Redesigning a minibinder against a bacterial transglycosylase

The surface that the binder came to cover on this bacterial transglycosylase was made of several strands, the helices beside them and their connecting loops, with hydrophobic side chains lying among polar and charged ones. The target sequence, which may be a single domain of the protein, was: MKVTCDGCNKAFDPTNKMLIEHRMQGDLIEVYFNCPICKKKHHVCWHNSETKNLQKLIHKAENAKDGEKVAEYRDKLKTAMDKLNNRT

The starting design was a helical minibinder of 70 residues: EEEEEEEERILRFVIILLAYFEDFAEEFGGAAAEIFRKLKEAINEKRSSGEIAEYLIAFIIIYQRFLSAN

All structures and changes in binding were computed, not measured. Each candidate was made from the template, the best design up to that point, and compared with it. Edits always refer to binder residues.

The first candidate carried I61L, in the binder's third helix. The starting design had no reliable docked position, so the contacts of I61 were unknown. Predicted binding was improved, and this candidate became the template. L61 lay against target V3, F12, F33 and H42. Leucine branches farther from the backbone than isoleucine does, which may have suited both the helix and this largely hydrophobic patch.

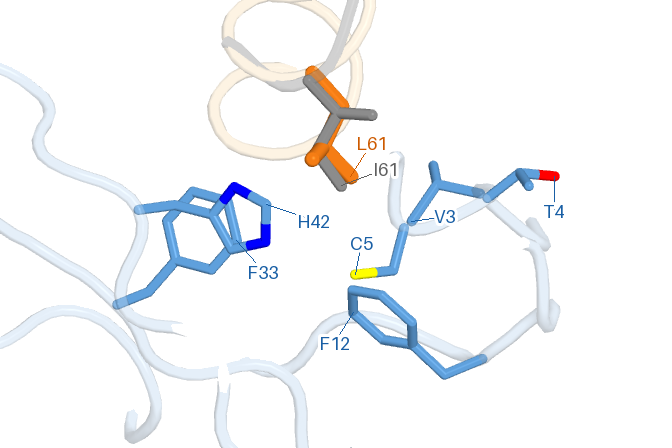
I61L is shown near target V3, F12, F33 and H42, with the old side chain gray, the new one orange and target residues blue. In every panel, a dashed line is a polar contact in that particular model; the description keeps to bonds found in a majority of the models.

R12N, in the first helix, replaced an arginine that only grazed target E21 and Q55. The edit was predicted to be neutral and was not kept. The asparagine rested on target Q55, and the backbone of binder Y20 gained a hydrogen bond to target R87, with no net benefit.

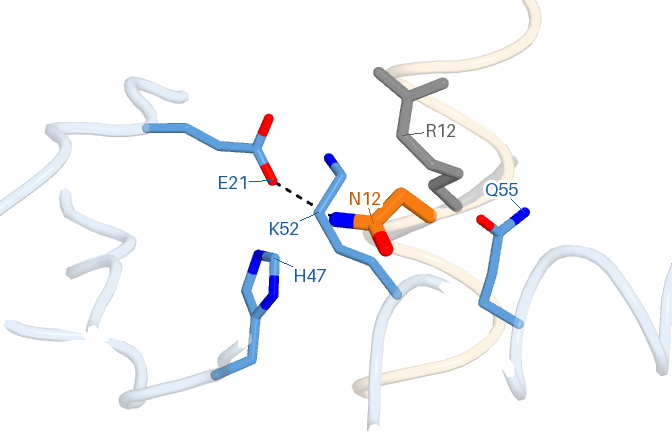
R12N is shown with target E21, K52 and Q55.

Q64N shortened a glutamine that hydrogen-bonded to target H42 and the backbone of H43. Predicted binding was unchanged, so the template stayed. The asparagine hardly reached either histidine, suggesting that those bonds contributed little.

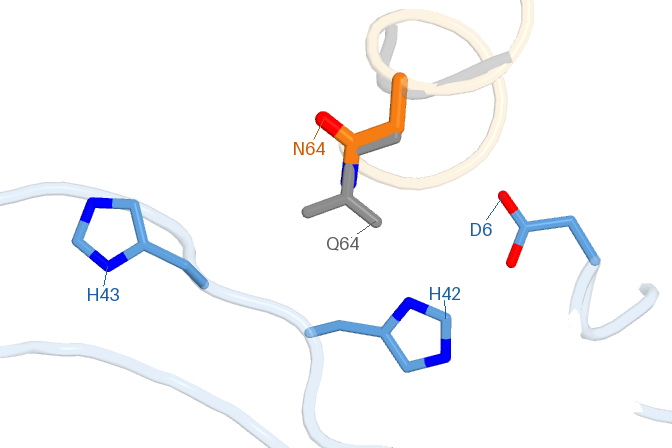
Q64N is shown with target D6, H42 and H43.

R9K exchanged an arginine that hydrogen-bonded to the backbone of target N16. It was predicted to be tolerated but was not adopted. The lysine merely brushed target E21, while binder I10 and I16 gained contacts with target N16 and L77, respectively, perhaps offsetting the lost bond.

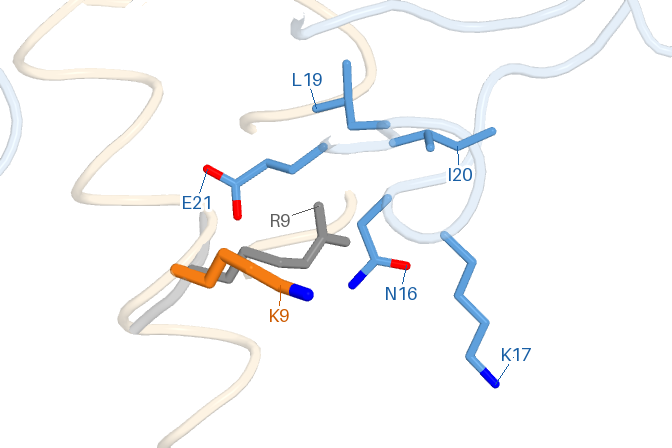
R9K is shown with target N16, L19 and E21.

I16S/L61H altered an isoleucine with no consistent target contact and the leucine seated on target V3, F12, F33 and H42. Predicted binding was greatly reduced, and the pair was discarded. The binder could no longer be placed with confidence. A polar histidine on the hydrophobic patch was a plausible cause, although the serine may also have been responsible.

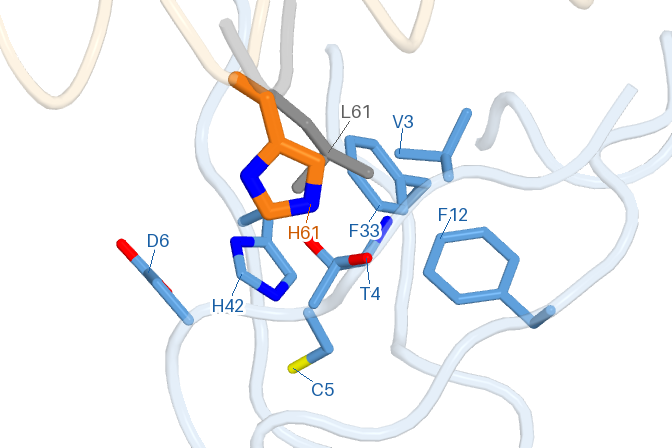
L61H is shown with target V3, F12, F33 and H42.

G50Q/Q64H changed a glycine that just reached target N16 and the glutamine bonded to target H42 and H43. The pair was predicted to be beneficial and entered the template. Q50 hydrogen-bonded to the backbone of target P14 and N16 and leaned on T15. H64 packed against target H42 and kept the bond to the H43 backbone. Binder I10, I16 and Y20 also gained contacts. Replacing glycine may have added interface and steadied the helix, but neither edit was tested alone.

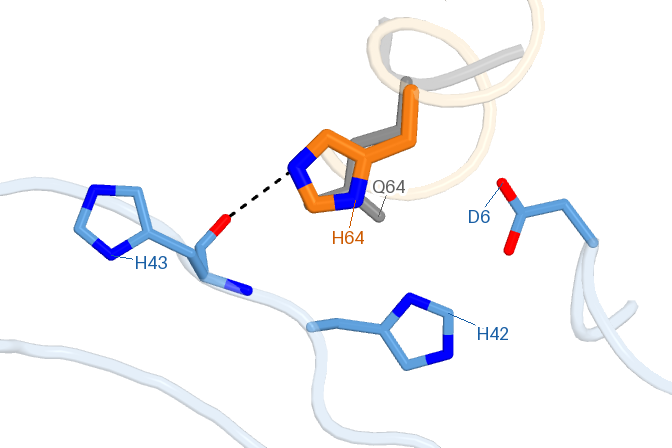
Q64H is shown with target D6, H42 and H43.

F13L/L18I replaced a phenylalanine lying on target L19, E21 and V31, and a leucine with no lasting target contact. Predicted binding was improved, and both edits were carried forward. L13 retained target E21 and V31, I18 grazed target R74, and binder I10 lost its contact with target L19. The contacts did not explain the gain or show which edit produced it.

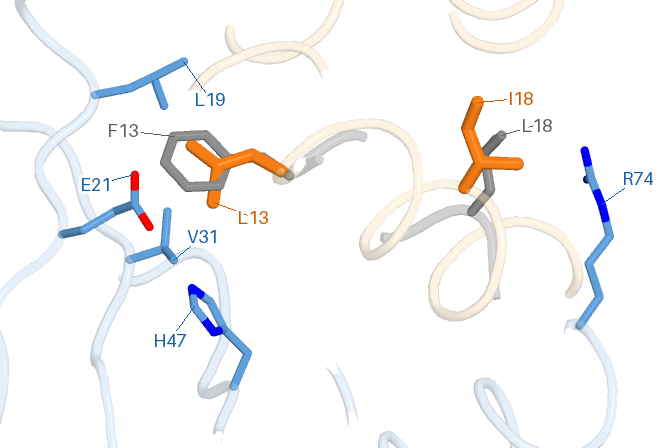
F13L and L18I are shown with target L19, E21, V31 and R74.

In R9K/Q50M, the arginine being replaced now formed a salt bridge with target E21 and hydrogen bonds to the backbone of N16 and L19, while the glutamine bonded to the target backbone at P14 and N16. The combination was predicted to be neutral and was set aside. K9 lost the salt bridge but still touched target E21 and bonded to L19. M50 lay on target T15 and N16, so packing may have substituted for hydrogen bonding.

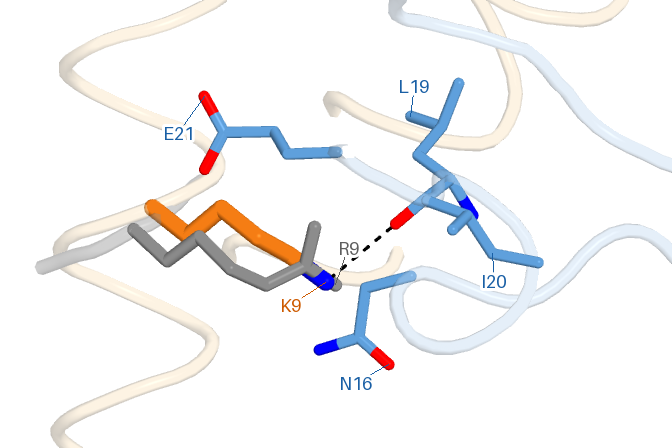
R9K is shown with target N16, L19 and E21.

Y55F removed the hydroxyl from a tyrosine resting on target M1. Predicted binding was unchanged, and the tyrosine stayed. Phenylalanine made the same contact, which suggested that the ring was sufficient.

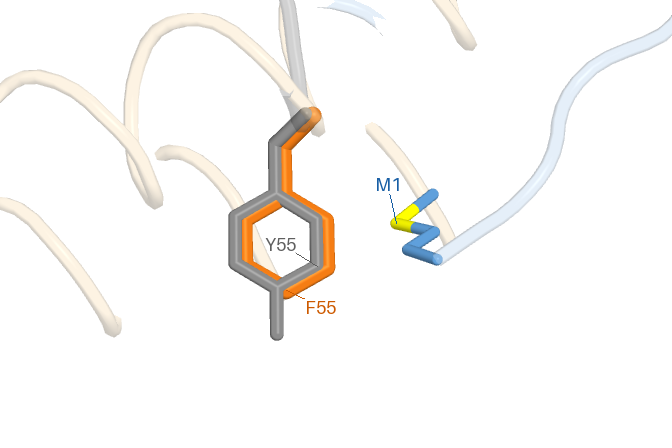
Y55F is shown with target M1.

R9A/S49K replaced the arginine engaging target N16, L19 and E21, and a serine hydrogen-bonded to target N16. This candidate was predicted to be deleterious and was dropped. A9 made no stable contact, K49 touched target N16 without the hydrogen bond, and binder E6 and L13 each lost a contact. Because lysine had been tolerated at position 9, a long, positive side chain may have been what mattered there, though S49K could account for the loss too.

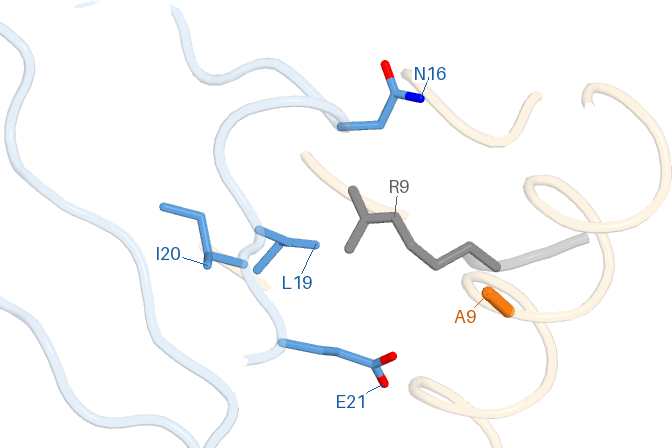
R9A is shown with target N16, L19 and E21.

I43K put a charge in the second helix, where isoleucine had made no regular contact with the target. It was predicted to be advantageous and joined the template. The lysine formed a salt bridge with target E62, which probably outweighed the nearby positive charge of target R74. Binder I15 also gained a contact with target H59, and binder R12 no longer sat close to the like-charged target K52.

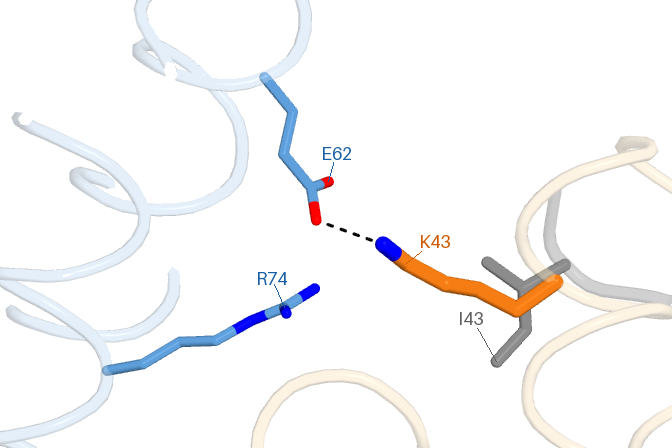
I43K is shown with target E62 and R74.

I57S changed a third-helix isoleucine that lay against target P14, L19 and F33. Predicted binding was sharply reduced, and the edit was rejected. Serine reached only target P14. Binder E54 lost its contact with that proline, and binder R65 lost a hydrogen bond to target N9. The small polar side chain probably left a gap against the hydrophobic surface beside binder L61.

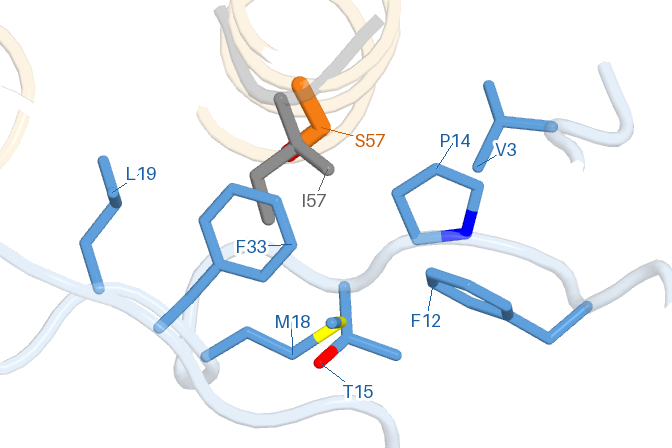
I57S is shown with target P14, L19 and F33.

L11F enlarged a leucine that touched target H59. The edit was predicted to be neutral, leaving the template as it was. The phenylalanine found no steady partner, so the contact at this position appeared dispensable.

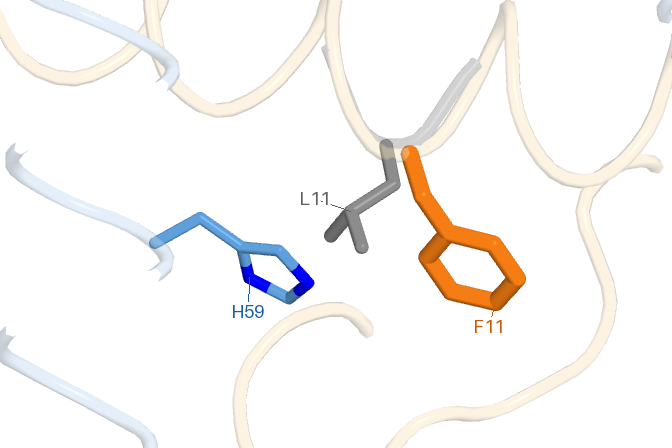
L11F is shown with target H59.

L56I swapped a leucine on target L19 for its isomer. Predicted binding was improved, and the edit was retained. I56 still touched target L19, and neighboring binder I57 gained target F12. Binder L17 lost its contact with target C45, and the backbone of binder Y20 lost a bond to target R87. A better fit of the third helix on the hydrophobic patch may have outweighed these losses.

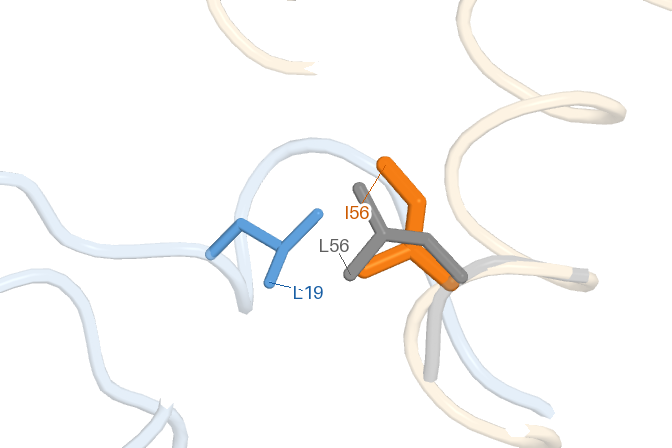
L56I is shown with target L19.

E1N changed the binder's N-terminal glutamate, which had no persistent target contact. It was predicted to be beneficial and became part of the template. The asparagine had no such contact either, so the interface offered no explanation. Removing one charge from a run of glutamates might have eased repulsion within the binder.

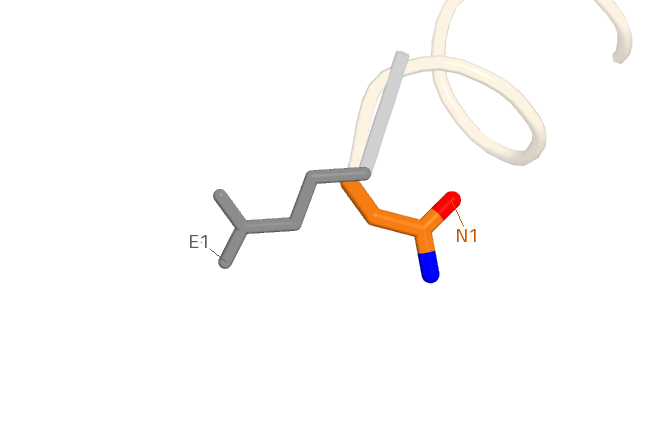
E1N is shown with no target residue close enough to be drawn.

L11Y replaced the leucine that by now only skimmed target H59. It was predicted to be tolerated and was not taken forward. Like phenylalanine, tyrosine made no sustained contact, again suggesting that position 11 contributed little.

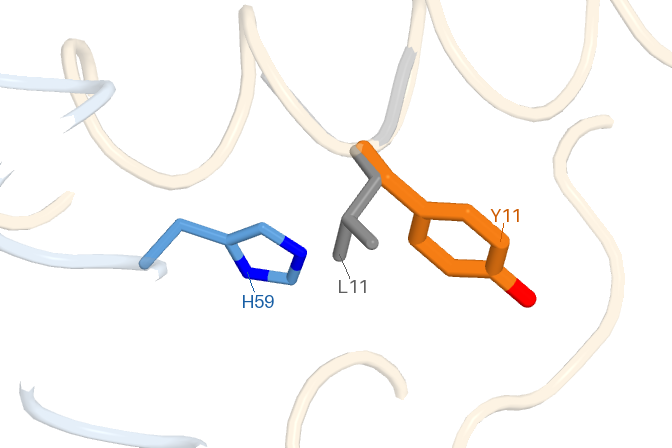
L11Y is shown with target H59.

Y20Q replaced a first-helix tyrosine that packed against target C45, M81, N85 and R87 and hydrogen-bonded to R87. The edit was predicted to be severely damaging, and the tyrosine was kept. Glutamine touched only target M81 and N85. Binder L17 regained target C45 and binder E6 bonded to target N16, but these gains apparently could not replace the broad aromatic ring and the bond to R87.

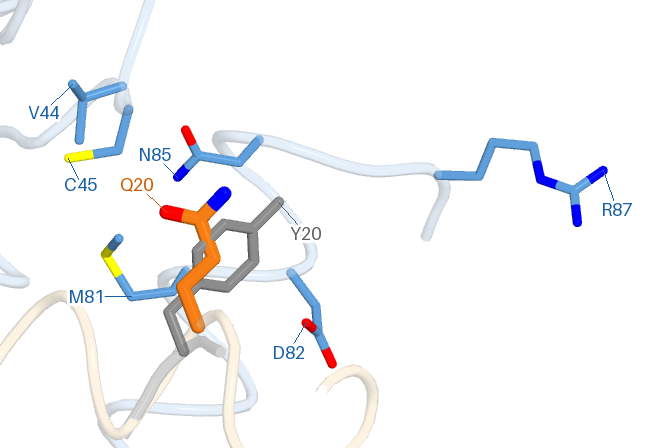
Y20Q is shown with target C45, M81, N85 and R87.

The best design overall carried E1N/F13L/L18I/I43K/G50Q/L56I/I61L/Q64H. Its interface was modelled with confidence, and its predicted binding was greatly improved over the start. Its sequence was: NEEEEEEERILRLVIILIAYFEDFAEEFGGAAAEIFRKLKEAKNEKRSSQEIAEYIIAFILIYHRFLSAN

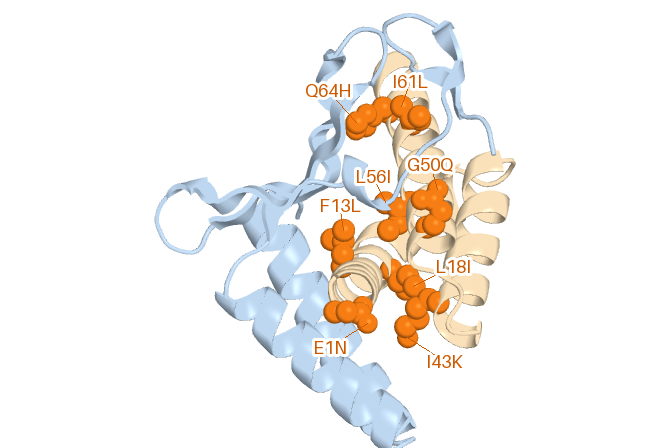
The final complex is shown with the target pale blue, the binder pale orange and side chains that differ from the start as orange spheres.

The predictions favored a binder with two main anchors. One was aliphatic: binder I57 and L61, with I56 alongside, covering target V3, F12, P14, L19 and F33. The other was binder Y20, spanning target C45, M81, N85 and R87. Around these, the predictions favored lysine at binder position 43 opposite target E62 and, less certainly, arginine or lysine at position 9 near target E21. Binder Q50/H64 and L13/I18 were supported only as pairs, whereas positions 11, 12 and 55 tolerated the substitutions tried. The changes to avoid were those that traded an anchor for a smaller or more polar side chain, as in I57S, Y20Q and probably L61H.